# Editing a nanobody against FliL

The target is the bacterial flagellar protein FliL.

Target sequence: MVNLARSGRILQTDMVFEGAHAETAESLKVIRPKVQHALILILSAETPESLQTLEGKEALAQRIRKALNALLKEDEKSGVKEVLFTNFIMQ

Starting nanobody, numbered sequentially along the chain: QVQLVESGGGLVRTGGSLRLSCAASGSISSSLVFKWYRQAPGLQREWIATIYSSGKTRYASSVEGRFTGSRENEETVYLYLNNLEPEDTAVYYCEVVDLRRGESYWGQGTQVTVSS

This is the structural model for those sequences.
């Protein structure tokens, strides 16, 4: 649960990270607190306006993928290939 | 403080083999991922292998089948270079990724020269 950019709006979202290899998932488990921290920072910087569009949600997914790969020292061919939202609720 | 020591490079003839080693020491965690790269003169550094903390390995297509990575222990890995050709001539670098610390470290490289 994340408060969007001092807006008073709250975002609840669930994500699946699709790795290029099975070892991607194991590496993300090793650094789970860093992953959670990065997600909080990224989501908290979003505005409700940016997230109301398909393009905004797609851009957010790409930013998250890039951030996770930076944490892993990988790219999308060797680390996180895709970020999928499985639940996306703004209140 | 982390130190990373590469060794095992040298001059070999075409068709020869070498074993490179990479050993990390100092203030490191238990979840290390080792990566091997090489850089030939005038070219960009090329990723060639990753050795995960589990011991599983992945290779670039340019070396798959000829190079084999293995993990001796948490802090030391090897790269076996077989059936070497002159185009394998390069400085070989080891990178260690300490996932828990969020840092990576590089060795200074070891020269591999393959003569005809």
């Amino acid at each position: 649960m994340v408060n969007l950019a001092r807006s008073g709006r709250i975002l609840q979202t669930d994500m699946v990270f699709e790795g290029a290899h099975a070892e991607t998932a194991e590496s993300l488990k090793v650094i789970r607190p860093k992953v959670q921290h990065a997600l909080i920072l990224i989501l908290s910087a979003e505005t409700p306006e940016s997230l109301q569009t398909l393009e905004g949600k797609e851009a957010l997914a790409q930013r998250i993928r890039k951030a996770l790969n930076a944490l892993l020292k990988e790219d999308e061919k060797s680390g996180v290939k895709e970020v999928l939202f499985t639940n996306f609720i703004m209140q | 403080q982390v130190q990373l020591v590469e060794s095992g490079g040298g001059l070999v003839r075409t068709g020869g083999s070498l074993r490179l080693s990479c050993a990390a020491s100092g203030s490191i965690s238990s979840s290390l991922v080792f990566k091997w790269y090489r850089q030939a003169p005038g070219l960009q550094r090329e990723w060639i292998a990753t050795i995960y903390s589990s011991g599983k390995t992945r290779y670039a297509s340019s070396v798959e089948g000829r190079f084999t990575g293995s993990r001796e222990n948490e802090e030391t890995v090897y790269l076996y270079l077989n059936n070497l050709e002159p185009e394998d001539t390069a400085v070989y670098y080891c990178e260690v990724v300490d996932l828990r610390r969020g840092e990576s470290y590089w060795g200074q490289g070891t020269q591999v020269t393959v003569s005809s």

All structures and changes in binding described here are predictions, not measurements.

## Trial 1: S54T

What does S54T, in the binder's CDR2 loop, do?

Result: The edit is predicted to be neutral. Threonine adds a methyl group but, like serine, only grazes target Glu23. The starting design remains the baseline, the best design so far.

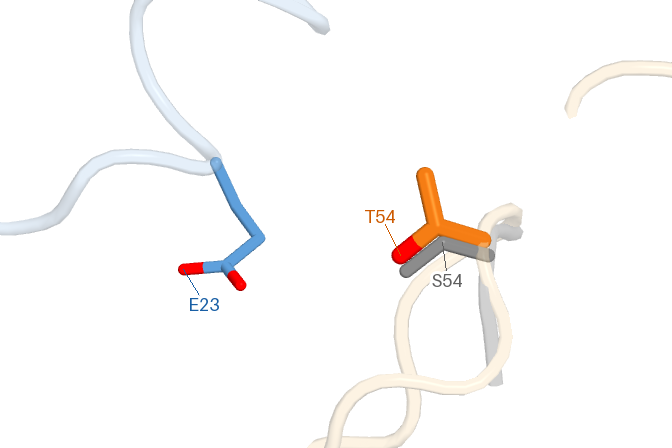
S54T beside target Glu23, with the old side chain gray, the new one orange and target residues blue. In every panel, a dashed line is a polar contact in that particular model; the text follows the consensus of the predictions, so the two can differ.

## Trial 2: Y52F and K56D

How does CDR2 respond to Y52F with K56D?

Result: The variant ranks far worse and is dropped. Binder Tyr52 and Lys56 both rest against target Glu23 in the baseline, whereas the variant cannot be placed reliably. Aspartate may repel that glutamate, but the loss of tyrosine's hydroxyl could also matter.

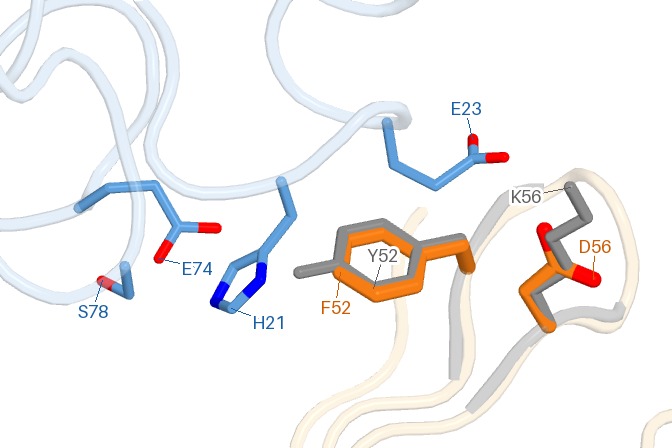
Y52F and K56D overlaid on the baseline pose, with target His21, Glu23, Glu74 and Ser78.

## Trial 3: G102N

What happens when G102N adds a side chain in CDR3?

Result: The design ranks about the same, so the baseline stands. Binder Gly102 brushes target Lys34 and Lys73, while Asn102 settles against target Leu71. A new contact need not bring an advantage.

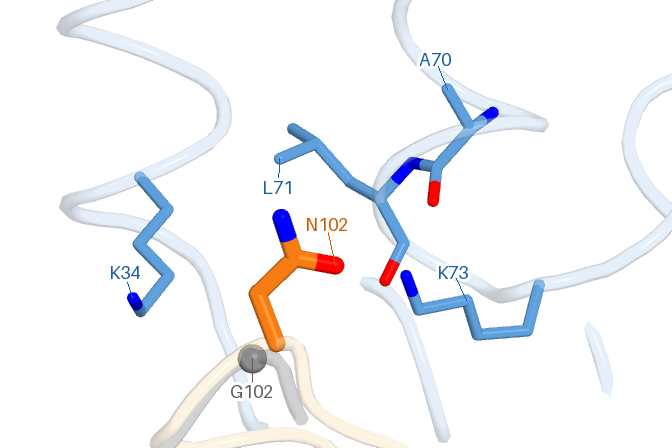
G102N with target Lys34, Ala70, Leu71 and Lys73.

## Trial 4: R101N and G102A

Do the neighbouring CDR3 edits R101N and G102A make a difference?

Result: Together they are predicted to be neutral, and neither is kept. Binder position 101 hardly reaches target Lys34 with either side chain. The binder gains a hydrogen bond from its Ala102 backbone to target Lys73, and a salt bridge from its Lys56 to target Glu23. These gains leave the unchanged ranking unexplained.

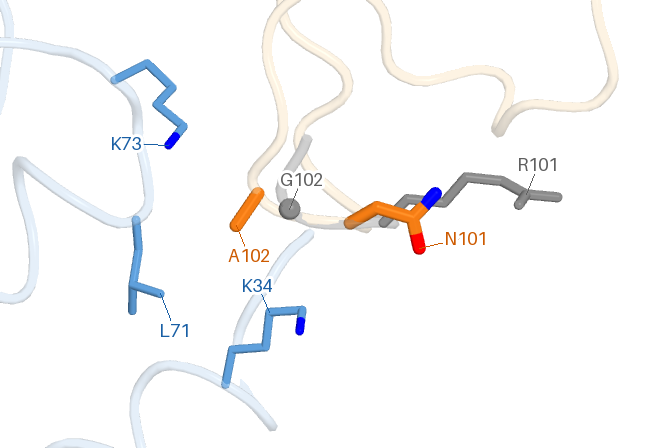
R101N and G102A with target Lys34, Leu71 and Lys73.

## Trial 5: S54N

What follows when S54N places an amide in CDR2?

Result: The variant is about level by the score, and serine stays. Asn54 gives up the binder's glancing contact from this position to target Glu23, which apparently contributes little.

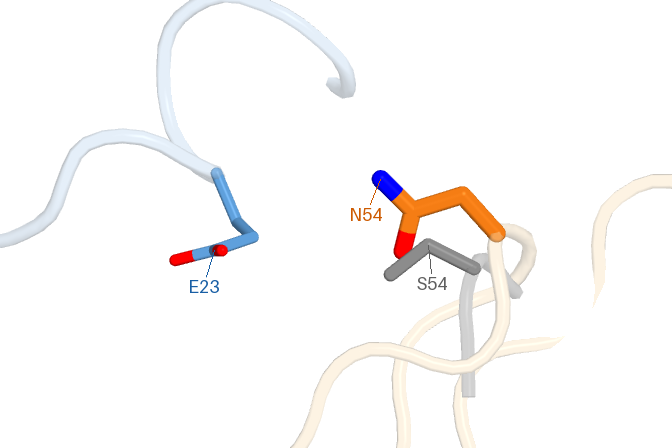
S54N with target Glu23.

## Trial 6: V97E and G102D

How do two acidic edits in CDR3, V97E and G102D, fare?

Result: The pair is predicted to be strongly deleterious and is discarded. In the baseline, binder Val97 lies against target Lys73, and binder Gly102 skims target Lys34 and Lys73. The variant has no dependable modelled arrangement. Acids might seem natural partners for lysines, but stripping water from them may cost more than the attraction repays.

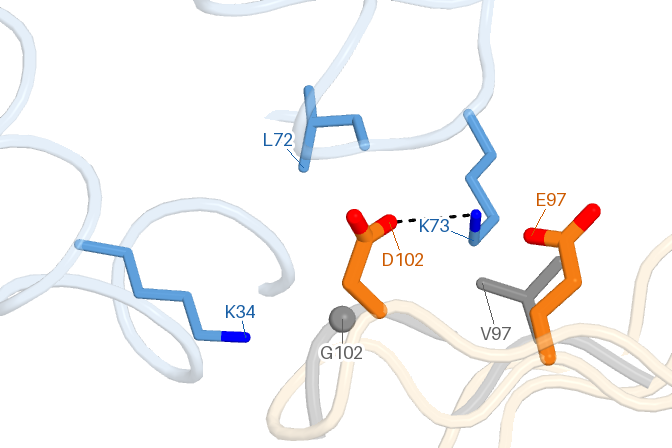
V97E and G102D with target Lys34, Leu72 and Lys73.

## Trial 7: R100W and G102S

What comes of combining R100W and G102S in CDR3?

Result: This design is expected to be a stronger binder and becomes the baseline. Where binder Arg100 leaned on target Val30, Trp100 covers target Ile31, Pro33 and Lys34, and its backbone hydrogen-bonds to that lysine. The broad indole ring plausibly suits this largely nonpolar patch. Binder Leu99 now reaches Val30.

Binder Ser102 replaces glycine's faint contacts with hydrogen bonds to target Lys34 and the backbone of target Leu71. It also packs against Leu71, and its own backbone bonds to target Lys73. Either edit, or both, could account for the gain.

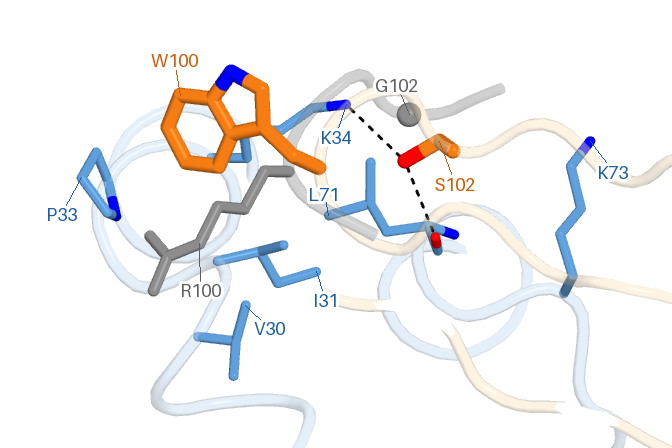
R100W and G102S with target Val30, Ile31, Pro33, Lys34, Leu71 and Lys73.

## Trial 8: R58Q and R101W

What is the effect of R58Q in CDR2 with R101W in CDR3?

Result: The variant is far inferior by the score and is set aside. Binder Arg58 had packed against and hydrogen-bonded to target His21, while binder Arg101 scarcely met target Lys34. Losing Arg58 is a plausible cause, but two edits and no trustworthy pose leave that uncertain.

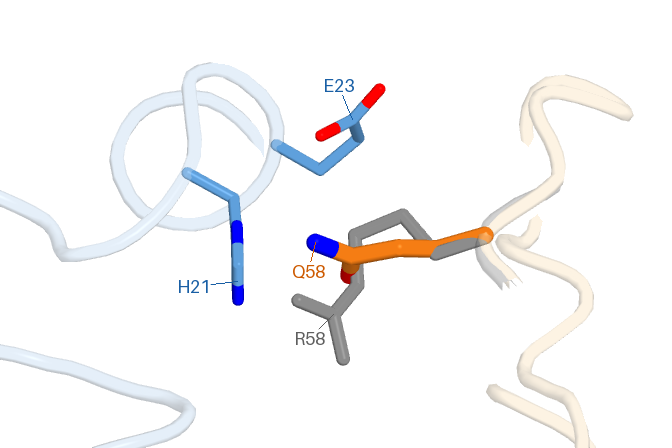
R58Q overlaid on the baseline pose, with target His21 and Glu23.

## Trial 9: S53V

Does S53V, in CDR2, change the ranking?

Result: It ranks better and is carried forward. Binder Ser53 had no lasting target contact, but the backbones of Val53 and neighbouring Ser54 now hydrogen-bond to target Glu26. Binder Arg58 also gains a salt bridge with target Glu23. None of these bonds uses valine's side chain, so its branched shape may act by steadying the loop.

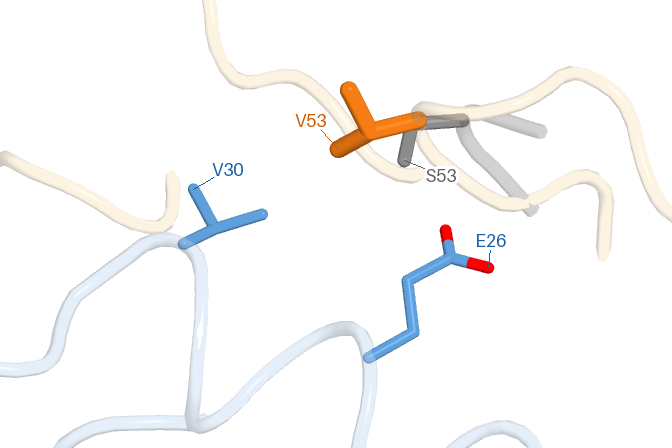
S53V with target Glu26 and Val30.

## Trial 10: R58L, R101Y and S102N

How does R58L in CDR2 combine with R101Y and S102N in CDR3?

Result: A weaker binder is expected, so the baseline holds. Binder Leu58 still touches target His21 but lacks arginine's hydrogen bond to it and salt bridge with target Glu23. Binder Tyr101 loses a marginal contact with target Lys34, and binder Asn102 only skirts target Ala70, Leu71 and Lys73, without serine's hydrogen bonds. The bonds from binder Val53 and Ser54 to target Glu26 also disappear. These polar losses probably explain the decline, though no edit is isolated.

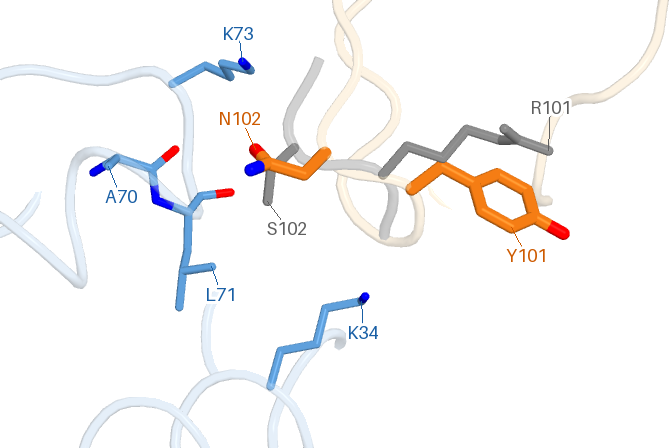
R101Y and S102N with target Lys34, Ala70, Leu71 and Lys73.

## Trial 11: S29T, S30D and Y52W

What do S29T and S30D in CDR1 do alongside Y52W in CDR2?

Result: The combination is superior by the score, and all three edits enter the baseline. Binder Trp52 keeps tyrosine's packing against target Glu23 and extends to target His21. Binder positions 29 and 30 make no consistent target contact before or after. The larger ring is the likeliest explanation, although indirect CDR1 effects remain possible.

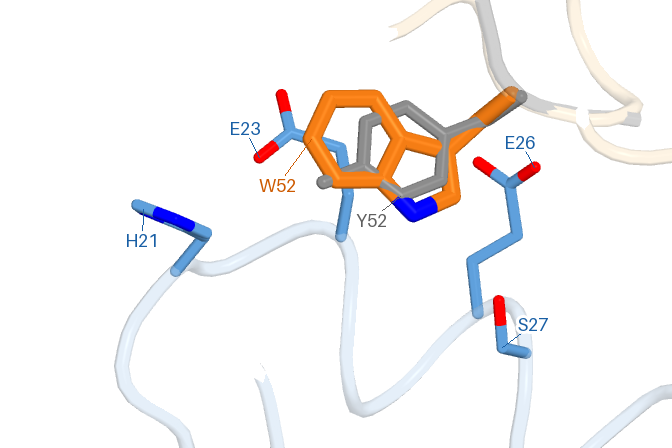
Y52W with target His21, Glu23, Glu26 and Ser27.

## Trial 12: S31T and K56N

Where do S31T in CDR1 and K56N in CDR2 leave the design?

Result: The pair is predicted to be beneficial and is kept. Binder Thr31 sits against target Val30, which serine only grazed, perhaps thanks to its extra methyl group. Binder Asn56 retains lysine's packing against target Glu23 and adds a hydrogen bond to it. Either may contribute, and the gain comes despite binder Ser102 losing its bond to target Lys34.

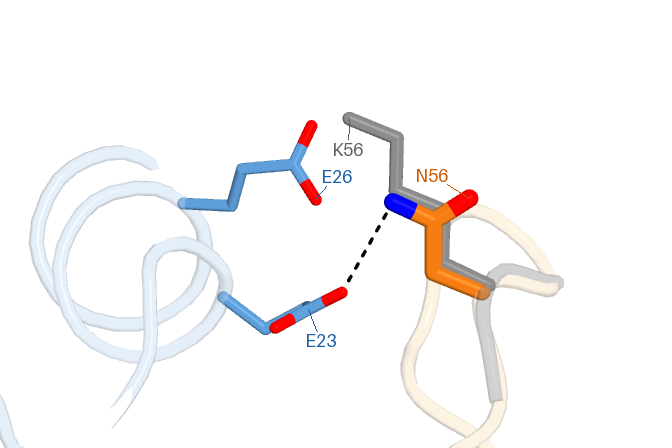
K56N with target Glu23 and Glu26.

## Trial 13: W100L and S102N

What if CDR3 takes W100L and S102N?

Result: The design ranks worse and is not adopted. Binder Leu100 keeps the backbone hydrogen bond to target Lys34, but trades tryptophan's spread over target Ile31, Pro33 and Lys34 for Val30. Binder Asn102 stays against target Leu71 without serine's bond to its backbone. Both losses could matter.

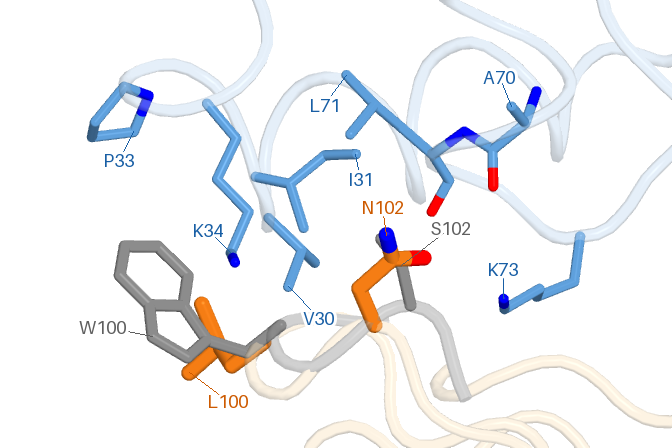
W100L and S102N with target Val30, Ile31, Pro33, Lys34 and Leu71.

## Trial 14: W52Y, W100L and S104D

How does W52Y in CDR2 fare with W100L and S104D in CDR3?

Result: The set is predicted to be deleterious, leaving the baseline unchanged. Binder Tyr52 contacts target Glu23 but no longer His21. Binder Leu100 keeps only the backbone bond to target Lys34. Binder Asp104, like serine, hardly meets target Lys73. The lost packing seems to outweigh a restored hydrogen bond from binder Ser102 to target Lys34.

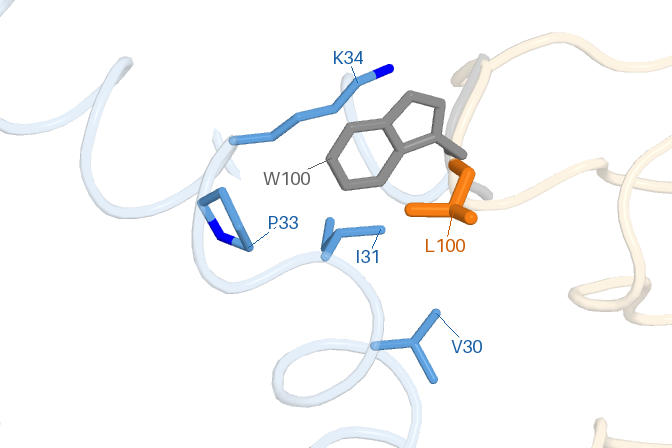
W100L with target Val30, Ile31, Pro33 and Lys34.

## Trial 15: W52Y and W100L

What happens with W52Y and W100L alone?

Result: This variant is also inferior to the baseline by the score and is dropped, so the decline does not require S104D. Binder Tyr52 again misses target His21. Binder Leu100 keeps its backbone bond but packs against target Val30 instead of Ile31, Pro33 and Lys34, while binder Ser102 regains its bond to that lysine. At least one tryptophan appears to matter.

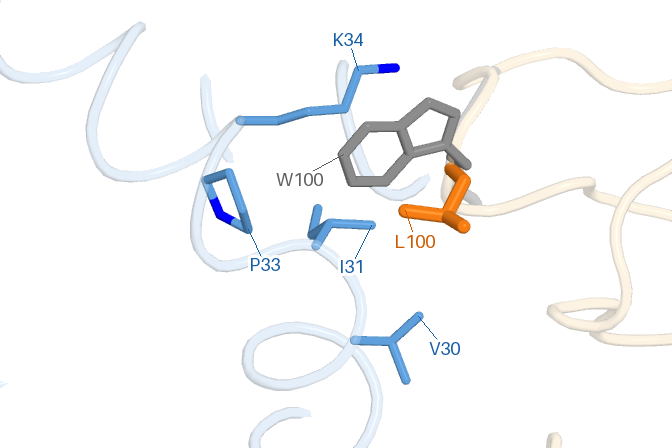
W100L beside target Val30, Ile31, Pro33 and Lys34.

## Trial 16: L99V

What does shortening a CDR3 side chain through L99V do?

Result: The variant is expected to be a much weaker binder, and leucine stays. Binder Leu99 spans target Ser27, Val30 and Leu72, whereas valine falls short of Leu72. Binder Trp100 also loses its packing against target Lys34. Leucine's length probably lets it bridge two helical stretches of the target and position its neighbour.

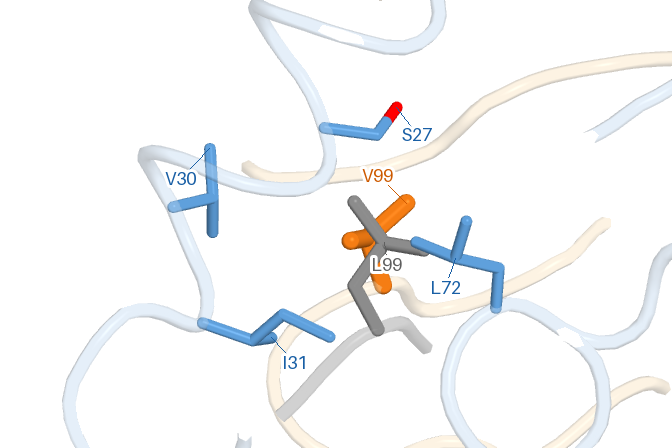
L99V with target Ser27, Val30, Ile31 and Leu72.

## The final design

The best design, from trial 12, carries S29T, S30D, S31T, Y52W, S53V, K56N, R100W and G102S. It ranks far better than the start, and its interface is predicted with confidence.

Final sequence: QVQLVESGGGLVRTGGSLRLSCAASGSITDTLVFKWYRQAPGLQREWIATIWVSGNTRYASSVEGRFTGSRENEETVYLYLNNLEPEDTAVYYCEVVDLWRSESYWGQGTQVTVSS

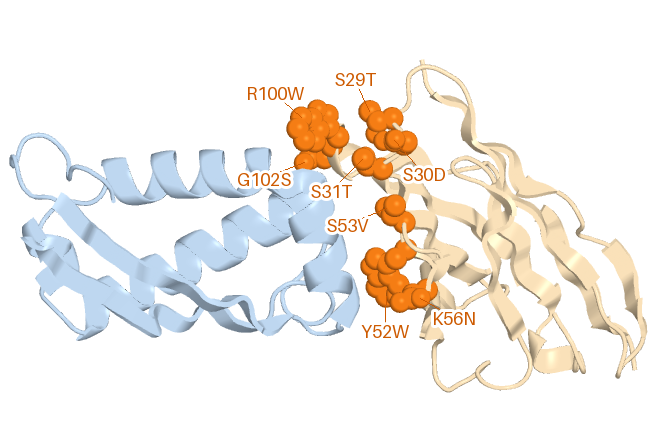
The final complex, with the target pale blue, the binder pale orange and side chains that differ from the start as orange spheres.

## What FliL wants from a binder

In CDR3, the predictions favor nonpolar side chains with reach. Binder Leu99 has the clearest support, bridging target Ser27, Val30 and Leu72. Combined edits also favor a broad ring at binder position 100, over target Ile31, Pro33 and Lys34, and a small hydroxyl side chain at 102, beside target Leu71. Binder Val97 rests on target Lys73, and binder Lys35, never edited, pairs with target Glu74.

In CDR2, the predictions favor surrounding target His21 and Glu23 with a large aromatic, a hydrogen-bond donor and a positive charge: binder Trp52, Asn56 and Arg58, none tested alone. Binder Val53 helps on its own, possibly by presenting the loop to target Glu26, which binder Ser54 hydrogen-bonds. In CDR1, Thr31 adds packing against target Val30.

The predictions argue against shortening binder Leu99 and, with less certainty about the individual edits, against shrinking its interface tryptophans, replacing its Arg58, or putting acids at its positions 56, 97 and 102.